# Fitting a minibinder to a helical patch on a Kosmotoga PIN domain-like protein

A lone aspartate stands out among the mostly uncharged residues of this site, a largely helical patch on a PIN domain-like nucleic acid-binding protein from Kosmotoga. All structures and outcomes here were computed, and none was measured.

Target: MFILDNTVLSNFFTIQNIDLLSKILENNVIVPSFVRDEFYMTKRHSEVSLPFPLQEIESSNFELFKRSFYASSYRGLHDGEISCIYLAAIKYVNSTILTDDKLARKYCKDFGIEVHGSVYILALGVIKNLITESCAELYLAKMKQKGFWLNENITVSAVLKNIKLKK

Starting binder: MKRKIIVDKEDNEVYAQDEDGDEDLLVSKKVSKIETRGNIVFLFDEDGDFVALFPKDDELVIR

Folding the sequences together gives this model.
């Protein structure tokens, strides 16, 4: 199962193709309620309806999780990102978090949670024959133009090579 | 050693004790299960509900 954070949703909104994100991830994705709320805090985002199942977060359990999360010095994340980690750690064990936030990715690795970003999703779209590699690179370039910050050496081609080497 | 995580079974409490000996009550819940996932130790109650988490480099003390 994939758990989406706001950074990924915002990137696919930026390329005006949240439907592509839905097609790539298919039926195996959820959005935490804190992430949906964060996404819709930007007025322009009200133009789209998110086509993903919503996962409500039980407040008392989440607040308890956050207490020891913060006490263990895991700081600097928004509630949307923490809710992704909470769901993957507690409710949906073995799920993959999809985020472009570098600190969230670092914490996921510490928790033993599989984590990937928008470039991985684009590469997955190429593998699934939903877009060409050149189209995926153009989408990535558009994300970067609109402020998506990446290591300048990261390409869809490089991520595709890593995925194929696992097999 | 960074800190101690104390599971007090008599009082059903979990504390963090830092290097200076200062104690901070994390939660008043009974701990029945302990699991390590990645570099994190998770504490659960008898129903499988979450109690607390901490880095595995912390010292776990059960008393």

The starting 63-residue binder laid I40, F42, F44, F50 and L53 against a hydrophobic surface formed by the target's L64, F65, Y74, A89, I90 and F111. Binder N39 hydrogen-bonded to the aspartate, target D110. Every change below is to the binder, and each design was built on the running best.

## Design 1

Grafting F42W and L53I onto the starting binder greatly loosened its predicted grip. In strand 5, W42 kept the old contacts and reached target F65, but neighbouring F44 left target I90. In strand 6, I53 lost the backbone hydrogen bond to target S72's neighbour along the helix, S68. The larger ring and branched side chain may have fitted poorly, and neither was kept.

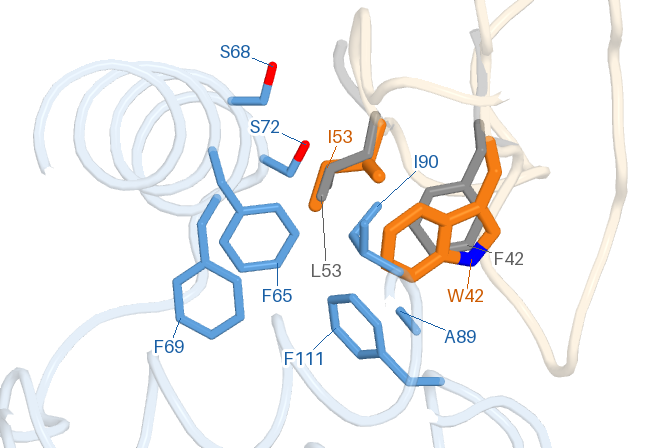
L53I and F42W near target F65, S68, I90 and F111, with old side chains gray, new ones orange and target residues blue. Here and below, any dashes link polar atoms that lie close in one sampled model; a bond that most other predictions lack is treated as absent in the text.

## Design 2

With I40L, A52Y and L53F swapped in, the binder ended up far weaker in the prediction. L40 still met target Y74 and F111, and Y52 settled against target S68. F53 reached target F69 but lost its backbone bond to S72, while binder R3 and L26 lost their hydrogen bonds too. Added bulk in strand 6 may have pushed these polar partners apart.

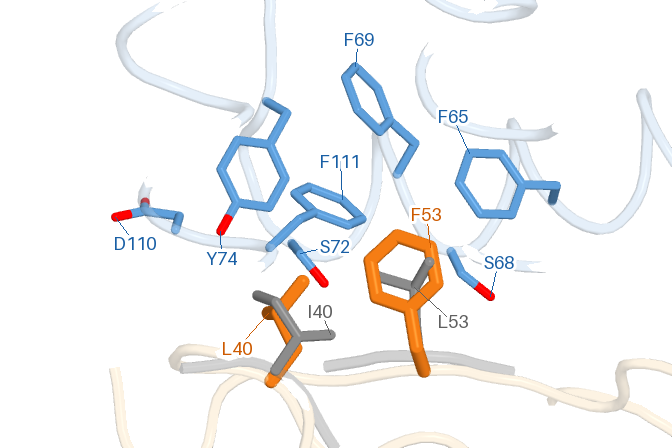
L53F and I40L near target F69, S72, Y74 and F111.

## Design 3

The changes were L26V, F44I and A52P, and the computed outcome was a decline in binding. P52 lay against target F65 and S68, but the pose shifted. V26 lost the backbone bond to target R67, and I44 no longer reached target I90. New hydrogen bonds from binder R37 and N39 apparently did not compensate.

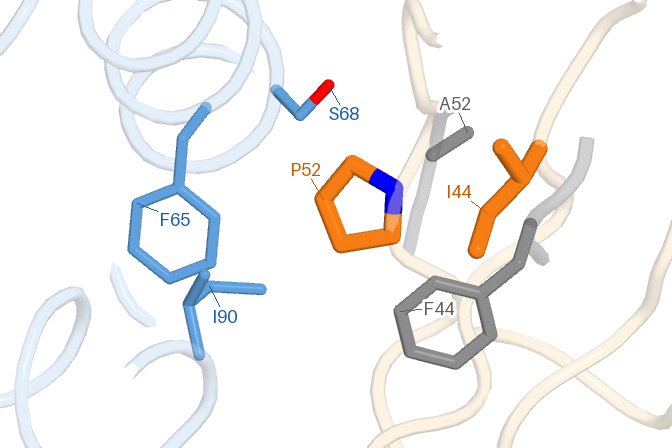
A52P and F44I near target F65, S68 and I90.

## Design 4

With L25F, L26Y and N39K, predicted binding went up. In strand 3, F25 gained a backbone bond to target R67, and Y26 kept its own while laying its ring over target S68 and A71. In a loop, K39 retained the backbone pairing with target D110 and added a salt bridge. Broader helix coverage and complementary charge were both plausible contributors. All three changes entered the running best.

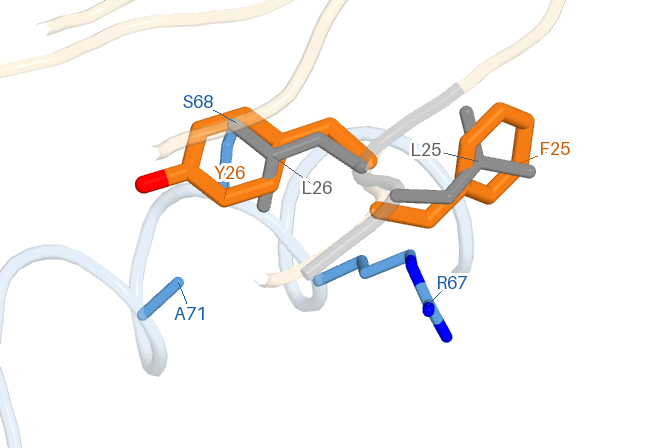
L26Y and L25F near target R67, S68 and A71.

## Design 5

Carrying F25M and F50W, the binder was predicted to attach far less firmly. It could not be placed reliably, so the new contacts were unknown. Loop residue F50 had sat among target L64, F65 and I90, where tryptophan may have been too large, though losing the F25 ring could also have mattered.

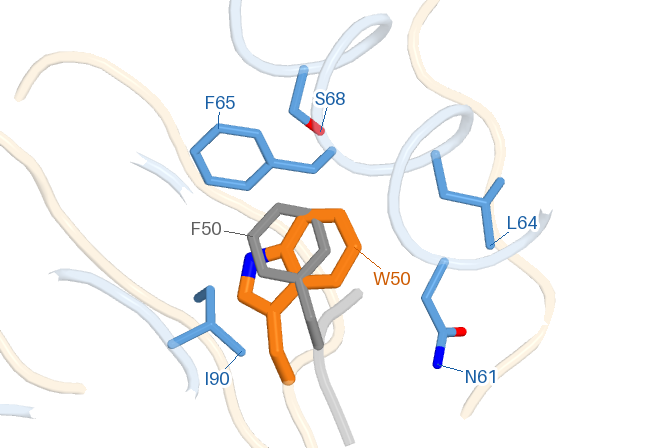
F50W near target L64, F65 and I90.

## Design 6

When the binder took on R3E, F44M and P55L, the result was a large predicted loss of binding. E3, in the N-terminal loop, lost arginine's hydrogen bonds to target A71 and S72, and M44 let go of target I90. L55 traded target S72 for Y74, and binder L53 lost its bond to S72. Both polar and hydrophobic contacts had thinned.

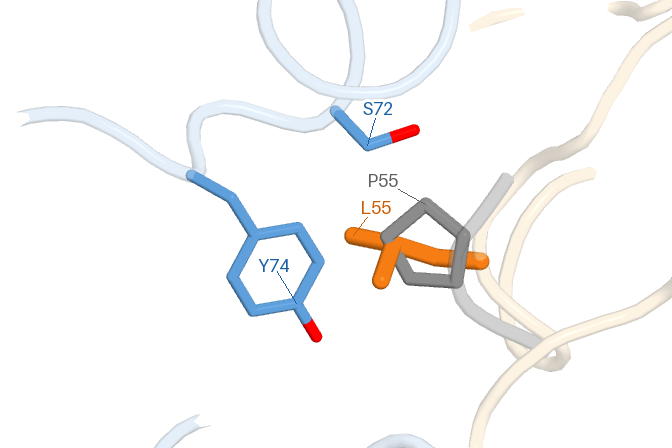
P55L near target S72 and Y74.

## Design 7

Grafting F25K, F50L and A52L onto the running best sharply loosened its modelled grip. K25 lost the bond to target R67, perhaps repelled by the like charge. The smaller L50 held target F65 and I90 but not L64, which binder V27 also left. L52, like the alanine before it, only grazed target S68.

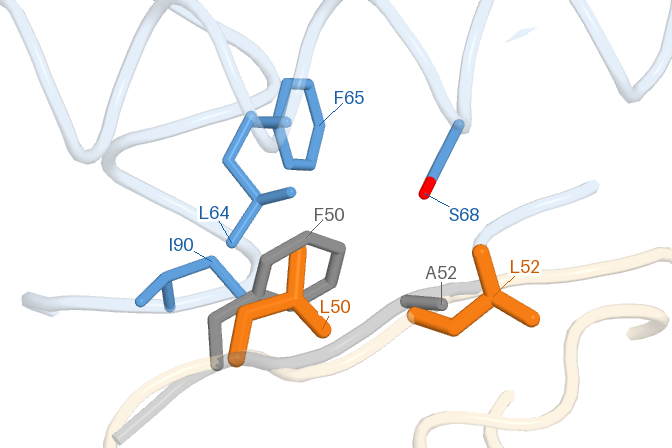
F50L and A52L near target L64, F65, S68 and I90.

## Design 8

Swapping in R37Y, F44W and A52D gave a much weaker predicted binder. The pose was different. In strand 4, R37 had hydrogen-bonded to the backbone of target A89 and leaned on V93, whereas Y37 merely brushed A89 and I90. W44 moved from target I90 to L64, and D52 found little to hold. The rearrangement obscured any single cause.

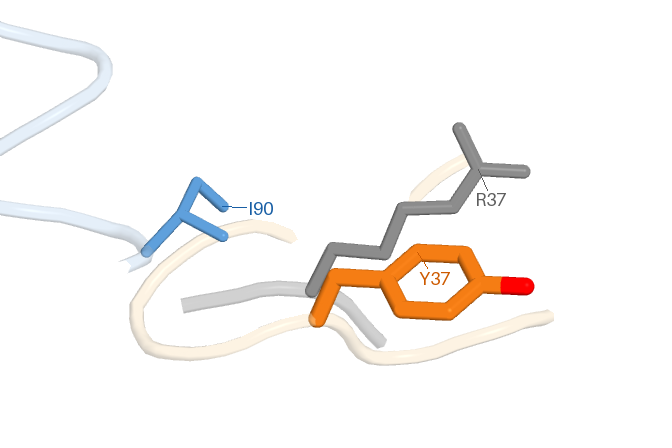
R37Y near target I90, with the old binder laid onto the new pose.

## Design 9

The changes were R37Q, I40W and V51M, and computed binding declined steeply. No trustworthy placement emerged. I40 had fitted against target Y74 and F111, so tryptophan may have crowded those rings. Glutamine also shortened the reach of position 37, while V51 had hardly touched target L64.

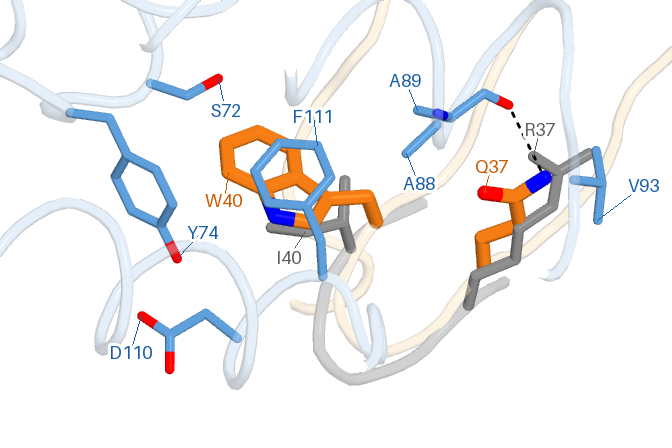
I40W and R37Q near target Y74, A89, V93 and F111.

## Design 10

With Y26Q, V27K and F42I, predicted binding went down a long way. Q26 exchanged its hold on target R67, S68 and A71 for contact with L64, which K27 abandoned. I42 kept target I90 but lost A89 and F111, suggesting that it was too short to span the surface phenylalanine had covered.

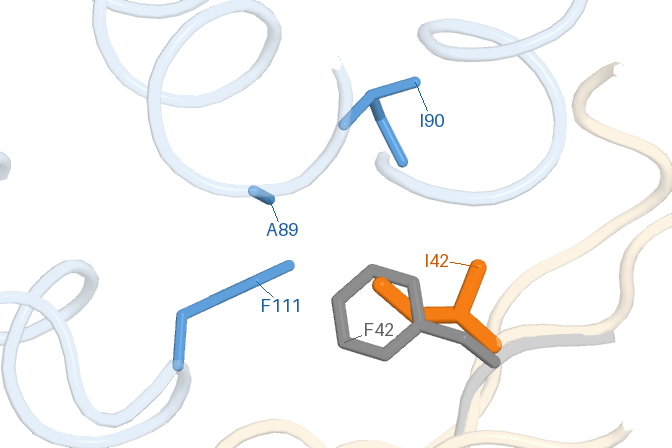
F42I near target A89, I90 and F111.

## Design 11

Carrying R37N, F50Y and L53F, the binder attached much less firmly in the model. N37 preserved arginine's contacts, but the pose shifted. Y50 left the hydrophobic patch for target N61, possibly because its hydroxyl resisted burial. F53 spread towards target L64 and I90, giving up F111 and the bond to S72.

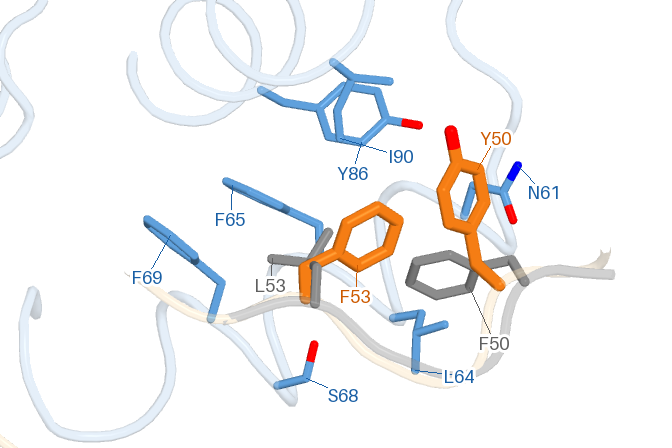
L53F and F50Y near target N61, L64, F65 and I90, with the old binder laid onto the new pose.

## Design 12

Taking on F25E, L53I and F54V brought a heavy loss of predicted binding. E25 touched target A71 but lost the bond to R67, despite their opposite charges. I53 lost target F65, F69 and the S72 bond, while V54 gave up a marginal touch on S72. Binder K56 replaced K39 in the salt bridge to target D110. Again, isoleucine seemed unable to reproduce leucine's fit.

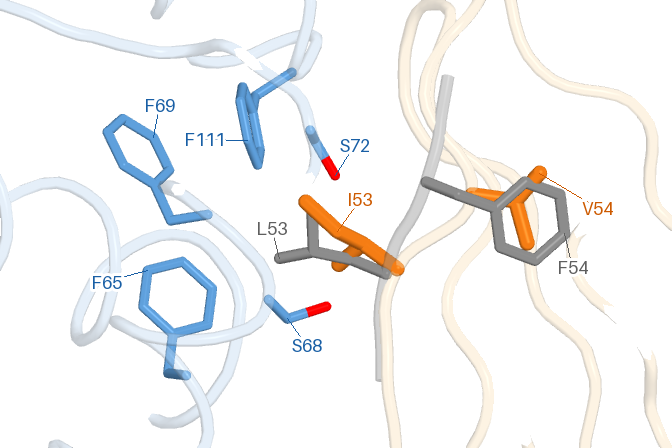
L53I and F54V near target F65, F69 and S72.

## Design 13

Grafting F50V and V51W onto the running best greatly loosened its expected grip. The binder's position became uncertain. Valine was probably too small to cover target L64, F65 and I90 as F50 had, although the bulky tryptophan next door in strand 6 could also have interfered.

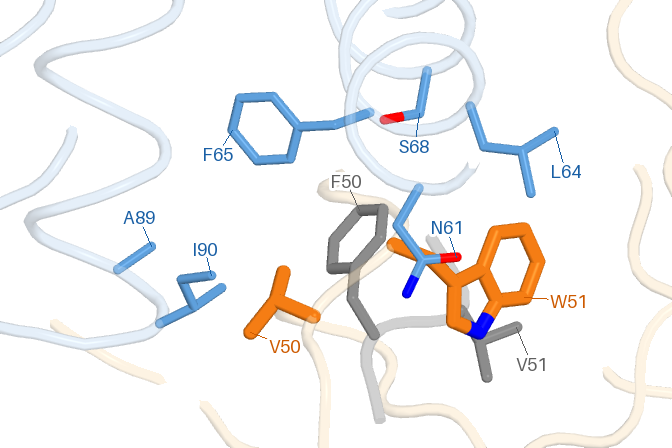
F50V and V51W near target L64, F65 and I90.

## Design 14

With F25M, Y26L and I40F swapped in, the predicted binder ended up far weaker. No dependable complex was modelled. Both strand 3 rings had gone from beside target R67, and a new ring occupied position 40, previously next to target Y74 and F111. Either lost coverage or crowding could have been responsible.

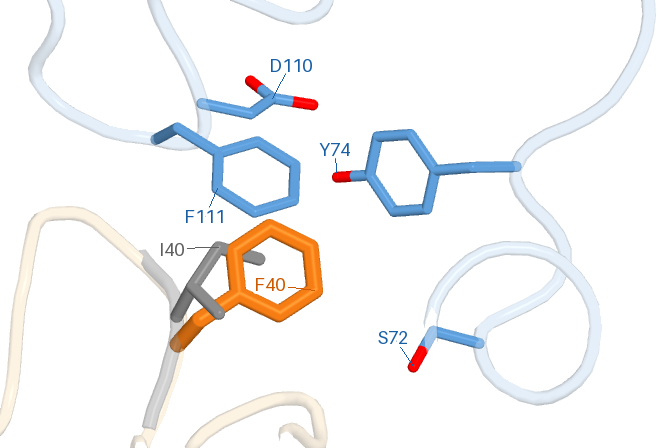
I40F near target Y74 and F111.

## Design 15

The changes were D22N and P55K, and the computed outcome was an improvement. Proline at the end of strand 6 had simply rested on target S72; K55 hydrogen-bonded to its backbone and lay against Y74, as suits a long chain with a polar tip. Binder F25 and F50 gained contacts, while R3 lost its hydrogen bonds. Loop position 22 stayed off the target, making lysine the likelier contributor, though it was not tested alone. Both changes joined the running best.

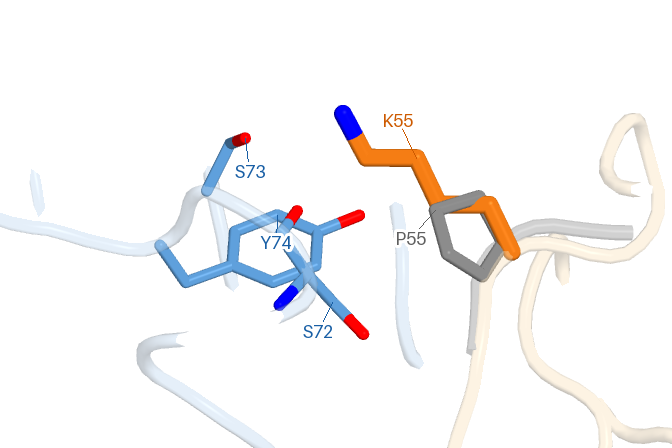
P55K near target S72, S73 and Y74.

## Design 16

With R3N and Y15T, predicted binding stayed about where it was. N3 hydrogen-bonded to the backbone of target A71, which R3 by now only skimmed. Position 15, in strand 2, remained clear of the target. A peripheral bond evidently bought little, and neither change was kept.

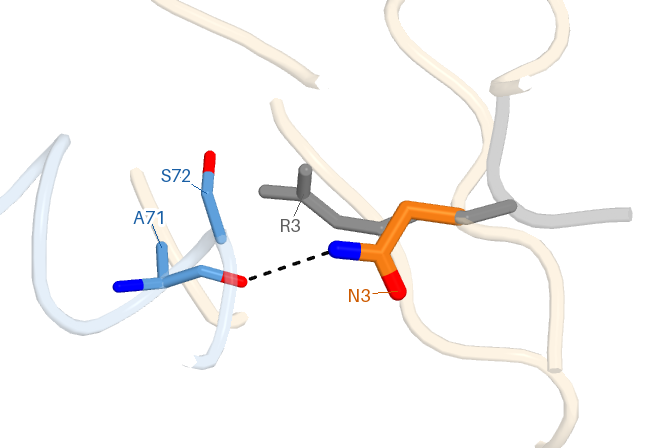
R3N near target A71 and S72.

## Design 17

Carrying I40V and K55P, the binder was expected to attach less firmly. The shorter V40 kept target F111 but lost Y74. Restoring proline removed lysine's bond to target S72 and its contact with Y74. Binder L53 picked up that tyrosine, seemingly without making up the difference.

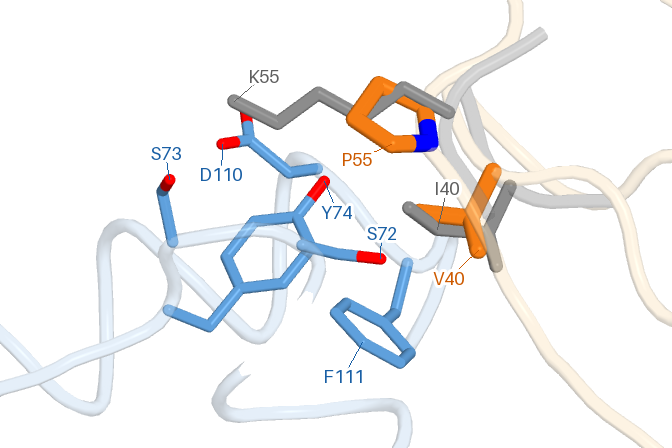
I40V and K55P near target S72, Y74 and F111.

## Design 18

When the binder took on Q17Y, D24V and D49E, predicted binding was essentially unchanged. Y17 stayed off the target, E49 brushed target N61, and V24 in strand 3 made fuller contact with target A71. Binder R3 regained its bond to A71 as K55 lost its bond to S72, so gains and losses may have cancelled. The running best stood.

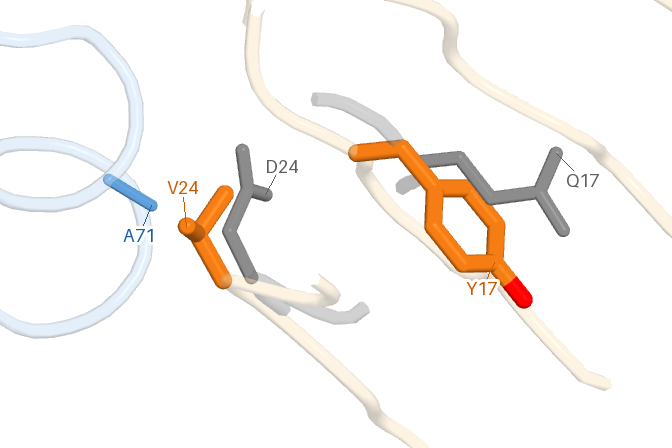
D24V and Q17Y, with target A71.

## Design 19

Grafting R3L and F44Y onto the running best loosened its predicted grip. L3 leaned on target A71, but Y44 scarcely reached I90, and binder L53 lost its bond to target S72. The added hydroxyl may have suited that hydrophobic spot poorly. Neither change was kept.

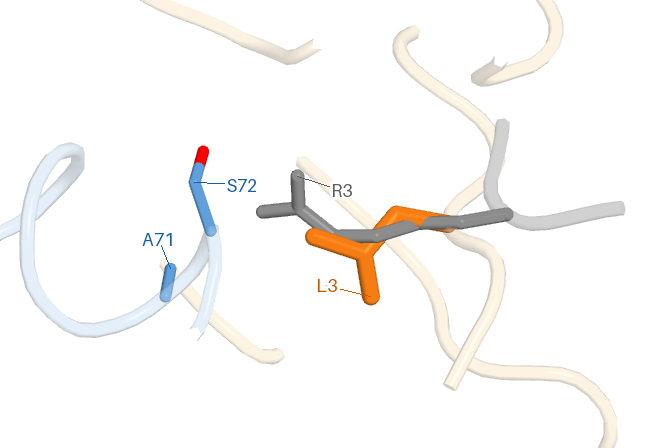
R3L near target A71 and S72.

## What the target wants

The best overall was design 15, carrying D22N, L25F, L26Y, N39K and P55K. It was predicted to bind better than the start, with a confidently modelled interface.

Final binder: MKRKIIVDKEDNEVYAQDEDGNEDFYVSKKVSKIETRGKIVFLFDEDGDFVALFKKDDELVIR

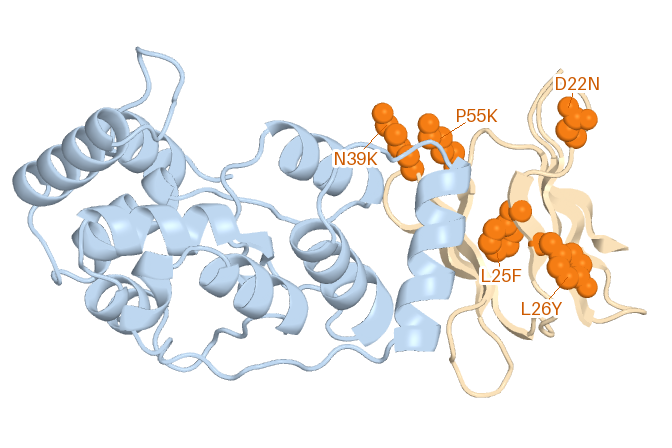
The whole final complex, with the target pale blue, the binder pale orange and side chains that differ from the start as orange spheres.

The predictions favored a closely fitted hydrophobic centre: binder F42, F44 and F50 around target I90, I40 against target Y74 and F111, and L53 against target F65 and F111, with its backbone bonded to S68 and S72. Every design that altered one of these fared worse, although changes always came in groups, so individual blame remained an inference.

Around that centre, the models favored aromatic residues at binder 25 and 26 along the target helix bearing R67, V27 against target L64, and R37 reaching the backbone of target A89. They also favored lysines at binder 39, opposite target D110, and 55, beside target S72 and Y74. Peripheral binder positions 3, 15, 17, 24 and 49 accepted some changes without predicted gain. The predictions argued against enlarging, shrinking or adding polarity to the central side chains, and against trading the strand 3 rings for flexible or charged residues.